Scientist: How does a binder grip a helical surface where charged and polar side chains surround a few greasy ones? The target is the putative bacterial septation protein SpoVG, and the binder is a nanobody, numbered sequentially along its chain.

Target: MKITEVKVYPSREGGRLKAYATIVFENSFIVRDLKVIEGHKGLFVSMPSRRRKDGSFRDIVHPLNSETRKMIEDMIIQEYERAQSSGDFASLKEDNQ

Starting nanobody: QVQLVESGGGVVQTGDSLMLSCTVSGHNISTSNLGWFRQTPRKQREFVAAIGWINNLPIYGNSVKGRFTVSRDNAKNMVYLRMNSLKPEDTAVYFCAVADPSRYSVTRPENYAYWGQGTQVTVSS

Here is the predicted structure of the unmutated complex.
Amino acid sequence: MKITEVKVYPSREGGRLKAYATIVFENSFIVRDLKVIEGHKGLFVSMPSRRRKDGSFRDIVHPLNSETRKMIEDMIIQEYERAQSSGDFASLKEDNQ
Amino acid sequence: QVQLVESGGGVVQTGDSLMLSCTVSGHNISTSNLGWFRQTPRKQREFVAAIGWINNLPIYGNSVKGRFTVSRDNAKNMVYLRMNSLKPEDTAVYFCAVADPSRYSVTRPENYAYWGQGTQVTVSS
């Protein structure tokens, strides 16, 4: 299962949330609302989640194994760093679909 | 035991090109993120370039973008840095490194598990 597109959008909020991301699998399935977060051990990717009534969060889309998680995190964070270095972040206007 | 050996350093003139090679032994690089860093005596290691393993995505530091090219050869277990349009400020010891697989940022030296001994590059005016 291959990721065929990665787009990263900078966060304006400052703080630990650095960017939002979307990924497309096999040119056929899109996942939105992934987040690049500065954590205690460095950057990581937070999966799309839903707030429960008790205030906790539950991932609604997530990898089922460590290999897939590594693939998703590597690709998103490397695209974030590439775009940060080149000033070439994705535009929300271009991804209004 | 993992070893990284850089080669191809030397003394060159401003405007010259140079190609560094890094041979990795004891570790298969085909699923590793790889990086190049450089250091001068009074500064911390500066990020130069990295290349991801999934799509071979290159990432460059601001000071070298457009002049340097990183590449890899998984079959030979090697990583390369082609340096064009060299300037005196590129003078440094250049290190190749293999990223820690549990870390994802490739621009941060603390995310690298294995390091070479370095090769000196000196660019004369």
């Amino acid at each position: 299962m291959k990721i065929t597109e990665v787009k990263v959008y900078p966060s304006r909020e400052g703080g630990r949330l650095k960017a939002y991301a979307t990924i497309v699998f096999e040119n056929s399935f899109i996942v939105r609302d992934l987040k690049v977060i500065e954590g205690h051990k460095g950057l990581f990717v937070s999966m799309p989640s839903r707030r429960r009534k008790d205030g906790s969060f539950r991932d609604i889309v997530h990898p089922l194994n460590s290999e897939t998680r590594k693939m998703i995190e590597d690709m998103i964070i490397q695209e974030y760093e590439r775009a940060q270095s080149s000033g070439d972040f994705a535009s929300l206007k271009e991804d209004n679909q | 035991q993992v070893q990284l050996v850089e080669s191809g350093g030397g003394v060159v003139q401003t405007g010259d090109s140079l190609m560094l090679s890094c041979t990795v032994s004891g570790h298969n690089i085909s699923t590793s993120n790889l990086g190049w860093f450089r250091q001068t005596p009074r500064k911390q290691r500066e990020f130069v370039a990295a290349i991801g393993w999934i799509n071979n995505l290159p990432i460059y530091g601001n000071s070298v973008k457009g002049r340097f090219t990183v590449s890899r050869d998984n079959a030979k277990n090697m990583v390369y840095l082609r340096m064009n349009s060299l300037k005196p400020e590129d003078t440094a010891v250049y290190f190749c490194a293999v990223a820690d697989p549990s870390r994802y940022s490739v621009t941060r030296p603390e995310n690298y598990a294995y390091w070479g001994q370095g090769t000196q590059v000196t660019v004369s005016s």

Colleague: It has to cover the greasy groups while supplying partners for the polar ones it buries. Every structure and binding outcome here is a computer prediction rather than a measurement. Each mutant is compared with its parent, the best design so far.

Scientist: What does Ile54→Phe + Leu57→Ser + Pro101→Glu + Arg108→Lys do to the nanobody? Ile54 rests on the target's Met71 and Met75, and Leu57 on Gln78 and Arg82. Pro101's backbone hydrogen-bonds to Lys70, while Arg108 forms a salt bridge with Glu38 and touches Leu43.

Colleague: Predicted affinity is much lower, and no reliable binding pose emerges. Serine may remove useful nonpolar surface and phenylalanine may crowd the methionines, but the mutations cannot be judged separately.

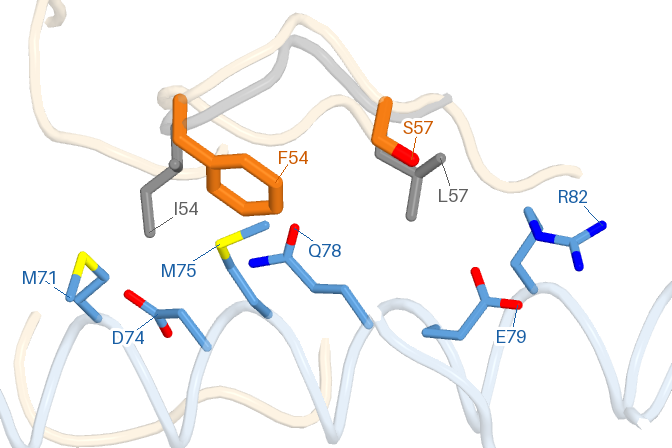
Ile54→Phe and Leu57→Ser laid onto the parent's pose near target Met71, Met75, Gln78 and Arg82, with old side chains gray, new ones orange and target residues blue. The close-ups each come from a single predicted structure, whose polar contacts are dashed; the text counts only contacts that most of the models share.

Scientist: What about Ile54→Val alone, at that CDR2 contact with the target's methionines?

Colleague: It gives much lower predicted affinity, with no dependable pose. Valine is just one carbon smaller, so this arrangement of the loops may be sensitive to small changes in packing.

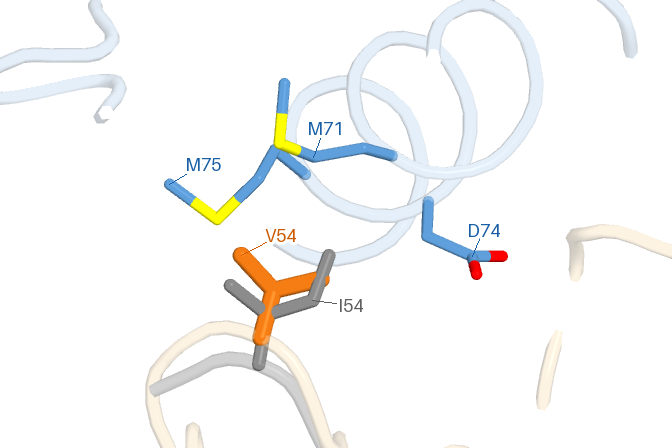
Ile54→Val beside target Met71, Asp74 and Met75.

Scientist: In CDR3, Asn111 has no consistent contact with the target. How does Asn111→Gln fare?

Colleague: Predicted affinity is higher, so this becomes the parent. Gln111 hydrogen-bonds to the backbone of target Lys41, probably because the extra methylene extends the amide's reach. The binder's Tyr104 also gains a hydrogen bond to target Glu73.

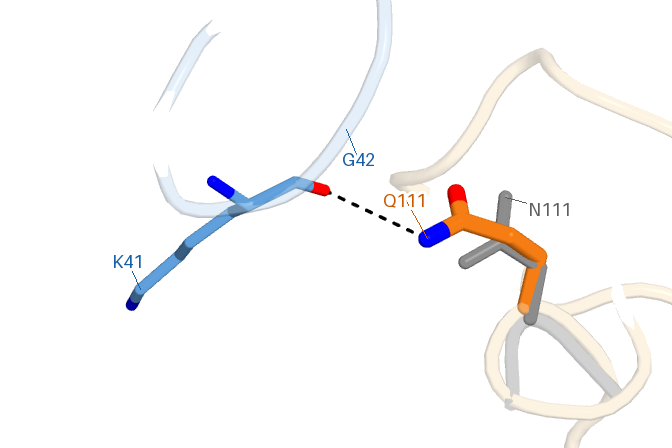
Asn111→Gln near target Lys41 and Gly42.

Scientist: Besides making that bond, Tyr104 lies against the target's Glu73, Asp74 and Ile77. What happens with Tyr104→His?

Colleague: Predicted affinity rises, and histidine is carried forward. It still touches Glu73 and Ile77, but its hydrogen bond goes to Asp74. The smaller ring plausibly places a nitrogen donor well for that carboxylate while keeping a flat face for packing.

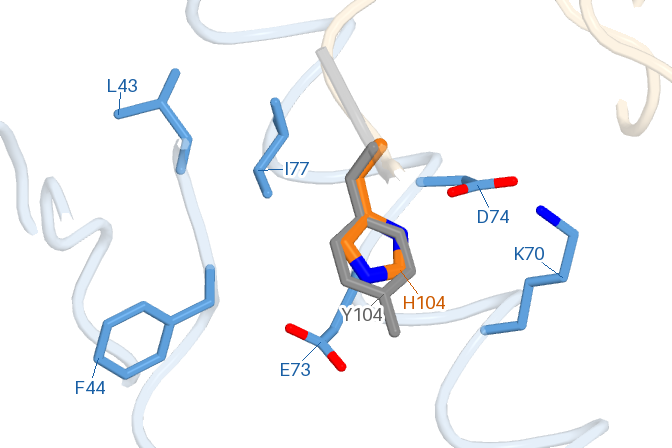
Tyr104→His among target Lys70, Glu73, Asp74 and Ile77.

Scientist: And Pro58→Glu, where the CDR2 proline only grazes target Arg82?

Colleague: Predicted affinity is essentially unchanged, so the parent stays. Glutamate also just brushes Arg82, although the binder's Asn55 now touches target Met75. An opposite charge nearby seems to offer little without the geometry for a salt bridge.

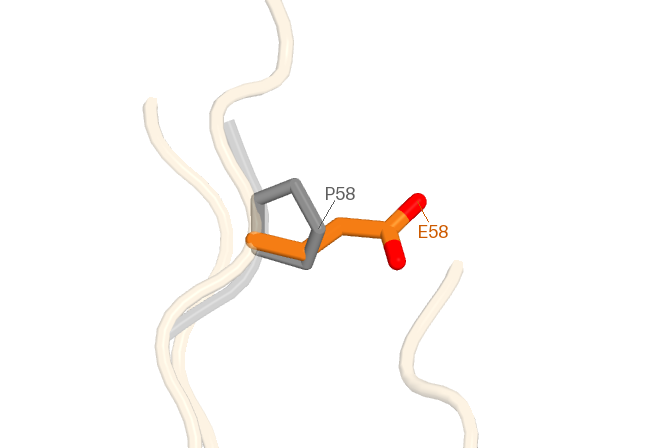
Pro58→Glu, with no target residue close enough to be drawn.

Scientist: Consider Ile54→Val + Arg103→Tyr + His104→Arg + Gln111→His. Ile54 covers the target's methionines, Arg103 and Gln111 bond to its Lys41 backbone, and His104 bonds to Asp74.

Colleague: The mutant has far lower predicted affinity and no credible pose. Several hydrogen-bonding groups change at once, and Val54 was already costly alone, so the cause is unresolved.

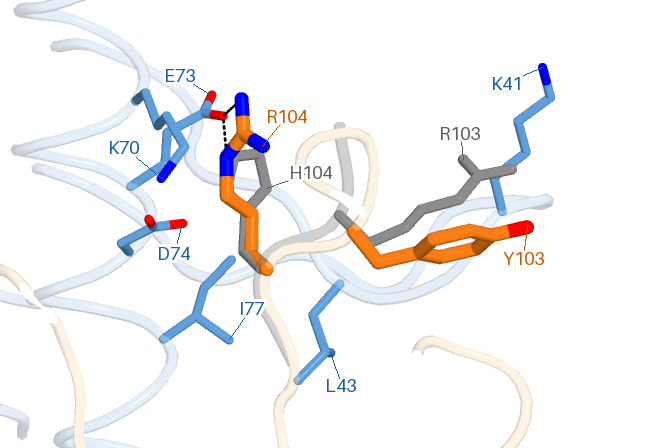
His104→Arg and Arg103→Tyr near target Lys41, Glu73, Asp74 and Ile77.

Scientist: How about Gly52→Leu + Pro101→Arg + His104→Tyr + Val106→Ala? Gly52 skims target Gln78, Pro101 bonds to Lys70, and His104 to Asp74. Val106 leans on Gln78 while its backbone bonds to Glu81.

Colleague: Predicted affinity falls steeply, and the model finds no convincing complex. Replacing glycine and proline could reshape the loops, and alanine offers less packing surface, though none of this is isolated.

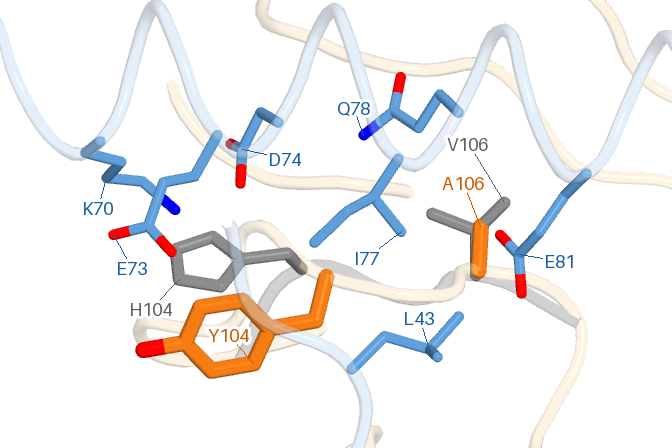
His104→Tyr and Val106→Ala laid onto the parent's pose near target Asp74, Ile77, Gln78 and Glu81.

Scientist: What of Ile54→Val + Ile59→Asn + Ser102→Arg + Thr107→Arg? Ile54 meets the target's methionines, and Ile59 lies on Gln78, Glu81 and Arg82. Ser102 has no stable contact, while Thr107 touches and hydrogen-bonds to Glu81.

Colleague: Predicted affinity is higher, and all four pass into the new parent. Val54 keeps both methionine contacts. Asn59 bonds to the backbone of target Gln78 and Arg82, Arg107 lies along Glu81 and bonds to Ser85, and Arg102 finds no lasting partner.

Elsewhere in the binder, Trp53 now touches target Met71, Asn55 bonds to the Ile3 backbone, and Leu57 trades Arg82 for Glu79. Tyr60 loses its bond to Ser85, and Arg103 its packing against Lys41. CDR2 appears to settle differently, though this mutant alone cannot assign the credit.

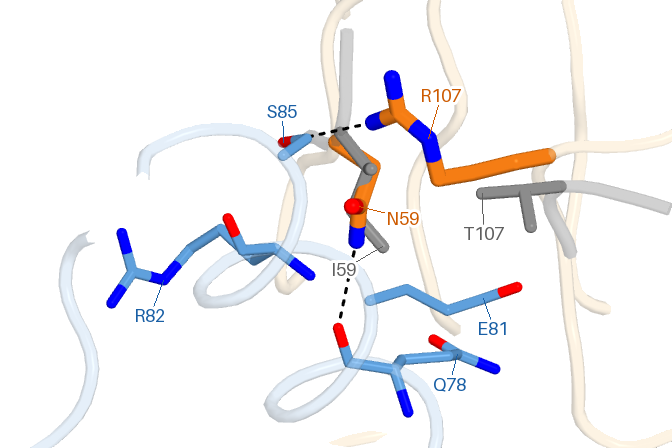
Ile59→Asn and Thr107→Arg beside target Gln78, Glu81, Arg82 and Ser85.

Scientist: With Val54 now against target Met71 and Met75, what does the reversal Val54→Ile do?

Colleague: It lowers predicted affinity sharply. Isoleucine touches the same methionines, so the contacts don't explain the drop. Since the starting design preferred isoleucine, the right size here apparently depends on the rest of the binder.

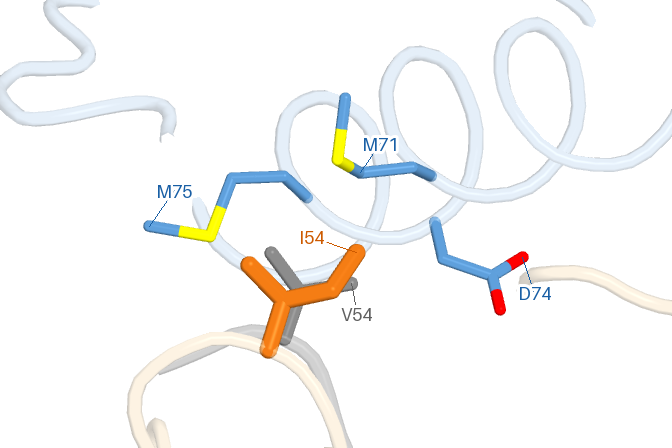
Val54→Ile beside target Met71, Asp74 and Met75.

Scientist: The binder's Leu57 spans target Met75, Gln78 and Glu79. What is the effect of Leu57→Glu?

Colleague: Much lower predicted affinity, with no trustworthy pose. A carboxylate would probably be a poor cover for methionine and be repelled by Glu79.

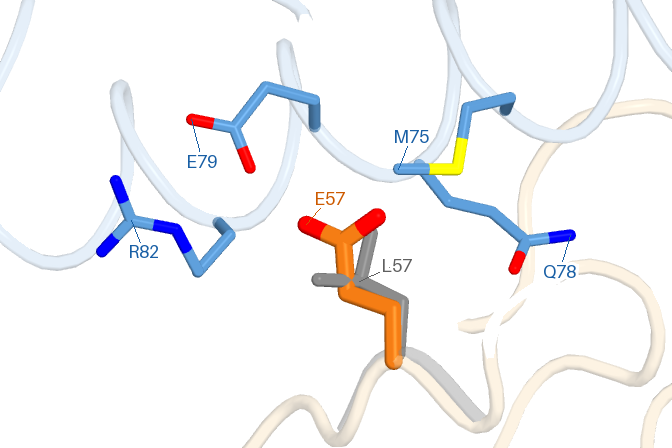
Leu57→Glu laid onto the parent's pose near target Met75, Gln78, Glu79 and Arg82.

Scientist: Take Gly52→Gln + Val54→Lys + Asn59→His + Ser105→Arg. Gly52 sits at the edge of target Gln78, and Val54 on the methionines. Asn59 bonds to the Gln78 and Arg82 backbone, and Ser105 to Glu81.

Colleague: Predicted affinity is far below the parent's, and the pose is undetermined. Every replacement is bulkier, and lysine brings charge to a greasy patch. Either could matter.

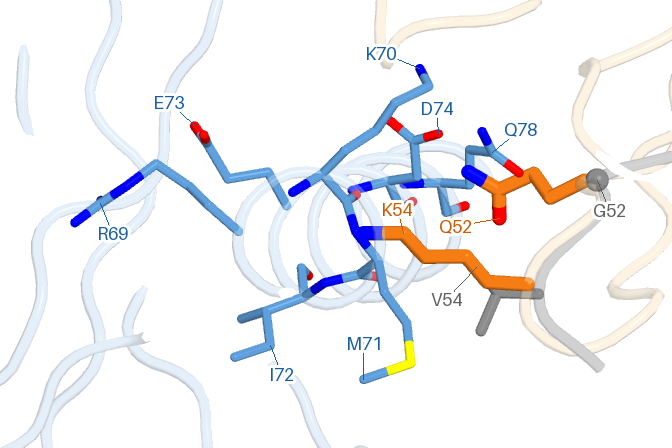
Val54→Lys and Gly52→Gln laid onto the parent's pose near target Lys70, Met71, Asp74 and Gln78.

Scientist: In CDR2, Trp53 presses on target Met71 and hydrogen-bonds to Asp74. What comes of Trp53→Thr?

Colleague: Predicted affinity is lower. Threonine hardly reaches Asp74, and the binder's Asn55, Leu57 and His104 lose contacts with target Ile3, Glu79 and Gln78, respectively. New contacts with Ser85, Lys41 and Lys70 evidently don't compensate. The indole likely suits this spot because it combines a broad nonpolar face with an NH donor.

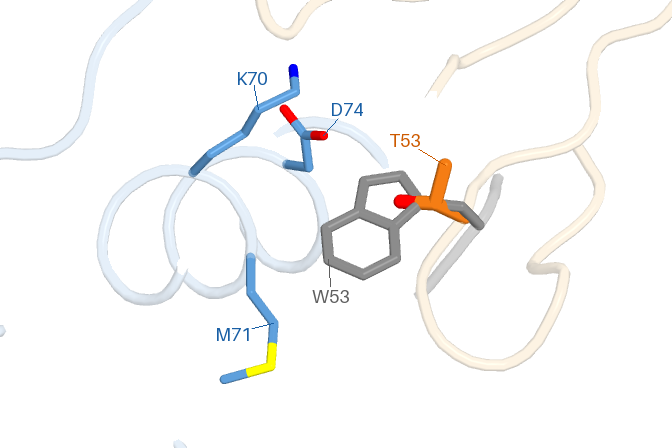
Trp53→Thr near target Lys70, Met71 and Asp74.

Scientist: And Asn55→Thr? That asparagine touches target Met75 and bonds to the backbone of Ile3.

Colleague: The model predicts lower affinity. Threonine keeps the Met75 contact but loses the hydrogen bond, presumably because its hydroxyl cannot reach as far as the amide.

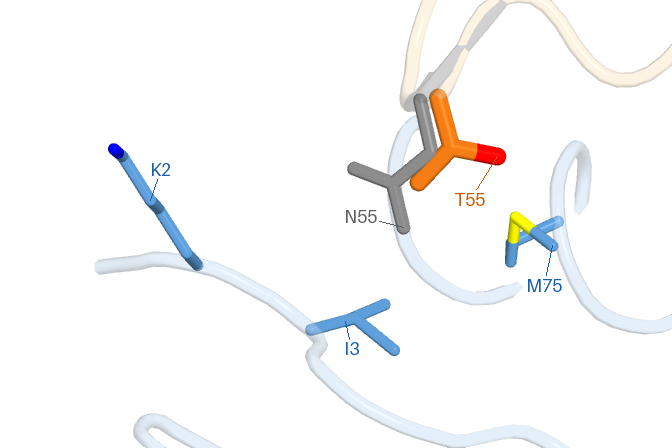
Asn55→Thr near target Lys2, Ile3 and Met75.

Scientist: What if Asn59→Ile restores the original residue where the amide bonds to the backbone of target Gln78 and Arg82?

Colleague: Predicted affinity drops. Isoleucine rests against both residues, but its side chain cannot hydrogen-bond, and the binder's framework Lys65 loses a bond to target Ser86. This suggests that the amide contributes more here than nonpolar packing does.

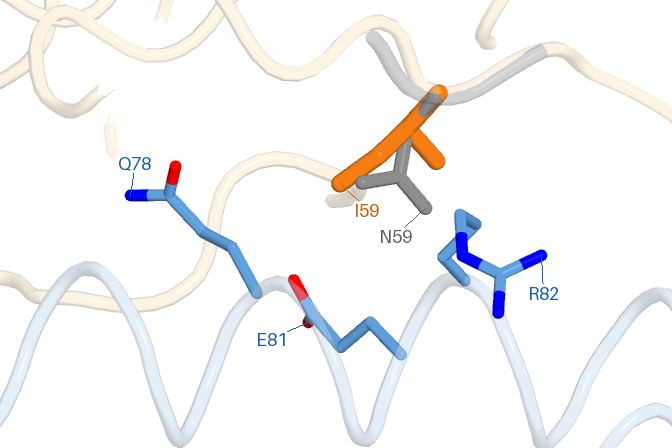
Asn59→Ile beside target Gln78, Glu81 and Arg82.

Scientist: Then how does Asn59→Glu behave at those same backbone contacts?

Colleague: Its predicted affinity is much lower, and it has no well-defined pose. Despite the positive charge on target Arg82, glutamate cannot donate to backbone carbonyls and would sit near Glu79 and Glu81. A need for a neutral donor would fit both single substitutions.

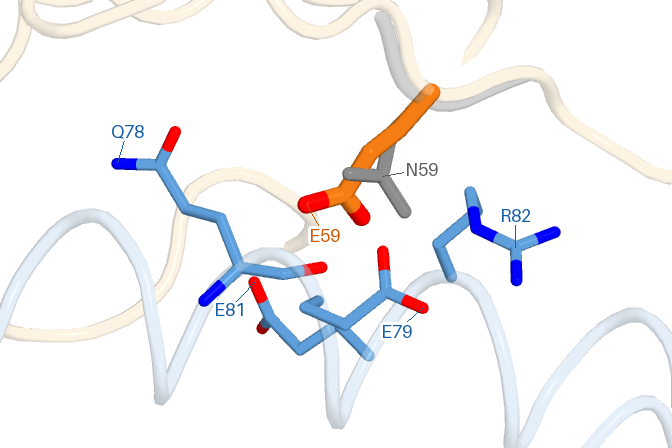
Asn59→Glu laid onto the parent's pose near target Gln78, Glu79, Glu81 and Arg82.

Scientist: What about Leu57→Phe + Pro101→Ser + Arg103→Asn + Arg107→Gly? Leu57 covers target Met75, Gln78 and Glu79, Pro101 bonds to Lys70, and Arg103 to the Lys41 backbone. Arg107 contacts Glu81 and Ser85.

Colleague: There is a large loss of predicted affinity, and no secure pose. CDR3 gives up long side chains and probably some rigidity, but the phenylalanine could also be responsible.

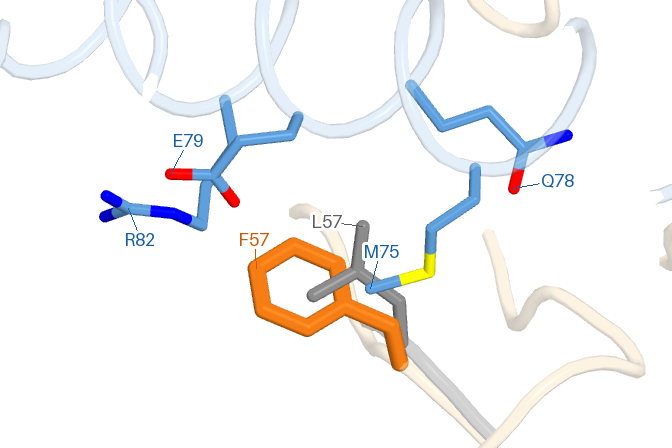
Leu57→Phe laid onto the parent's pose near target Met75, Gln78, Glu79 and Arg82.

Scientist: Ser105 in CDR3 hydrogen-bonds to target Glu81. Where does Ser105→Gly leave the design?

Colleague: With much lower predicted affinity. Glycine makes only glancing contact with Ile77 and Glu81. The binder's Gln111 picks up a bond to Glu81 and Asn62 one to Ser85, but Leu57, Asn59 and Lys65 all lose contacts. The serine hydroxyl may help position the whole interface, and glycine may also loosen the loop.

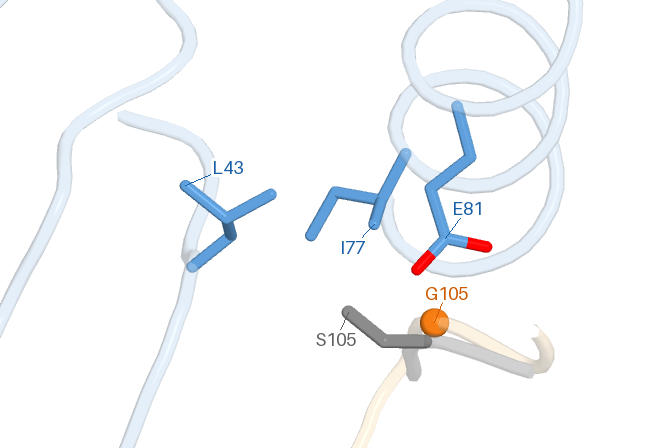
Ser105→Gly near target Leu43, Ile77 and Glu81.

Scientist: And Asn55→Arg + His104→Tyr + Val106→Ala + Gln111→Ser? Asn55 contacts target Ile3 and Met75. His104 lies on Glu73, Asp74 and Ile77, bonding to Asp74 and, through a backbone bond, to Gln78. Val106 contacts Gln78 and Glu81, while Gln111 no longer has a consistent partner.

Colleague: Predicted affinity is far lower, without a reliable pose. Tyr104 and Ala106 also appeared together in an earlier mutant that fared poorly, which casts suspicion on the pair, but other mutations accompany them both times.

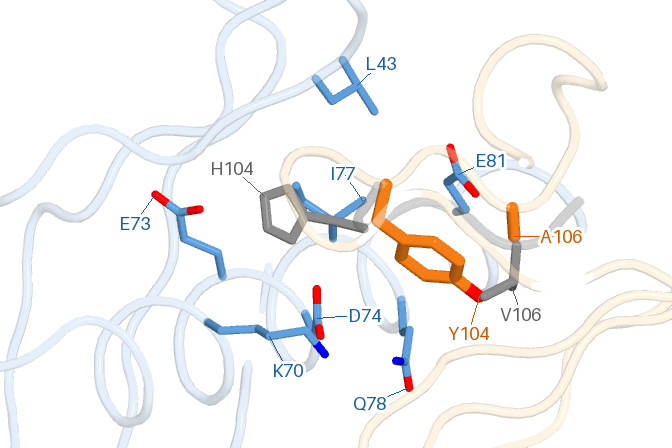
His104→Tyr and Val106→Ala near target Glu73, Asp74, Ile77, Gln78 and Glu81.

Scientist: Which design comes out best overall?

Colleague: The one carrying Ile54→Val + Ile59→Asn + Ser102→Arg + Tyr104→His + Thr107→Arg + Asn111→Gln. Its predicted affinity is much higher than the starting nanobody's, and its interface is modelled with confidence.

Its sequence: QVQLVESGGGVVQTGDSLMLSCTVSGHNISTSNLGWFRQTPRKQREFVAAIGWVNNLPNYGNSVKGRFTVSRDNAKNMVYLRMNSLKPEDTAVYFCAVADPRRHSVRRPEQYAYWGQGTQVTVSS

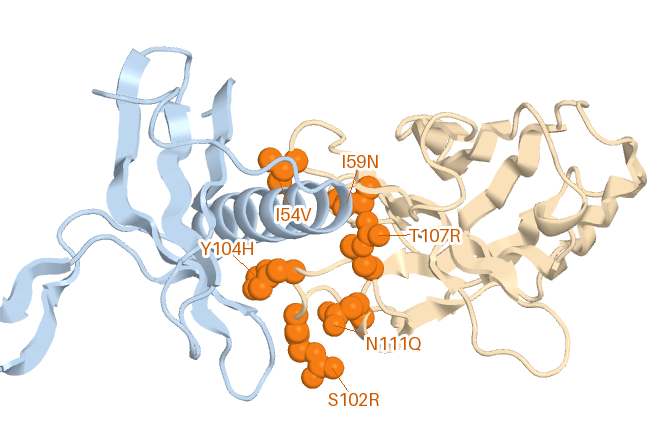
The whole final complex, with the target pale blue, the binder pale orange and side chains that differ from the start as orange spheres.

Scientist: So what does this target want from a binder?

Colleague: The predictions favor nonpolar cover for its Met71 and Met75, supplied by the binder's Trp53, Val54 and Leu57. Position 54 suits a branched hydrophobic residue whose best size depends on the surrounding design.

Around that patch, they favor well-placed hydrogen-bond donors. The binder's Trp53 and His104 serve target Asp74, Ser105 serves Glu81, and the amides of Asn55 and Asn59 reach the target backbone. Asn33, Pro101, Arg103, Val106 and Arg107 also contribute contacts, though none is tested alone.

They disfavor acidic residues at binder positions 57 and 59, and trimming Trp53, Asn55 or Ser105 to side chains that lose their bonds. Any mutation needs judging in the design that will carry it, because the same swap can raise predicted affinity in one parent and lower it in another.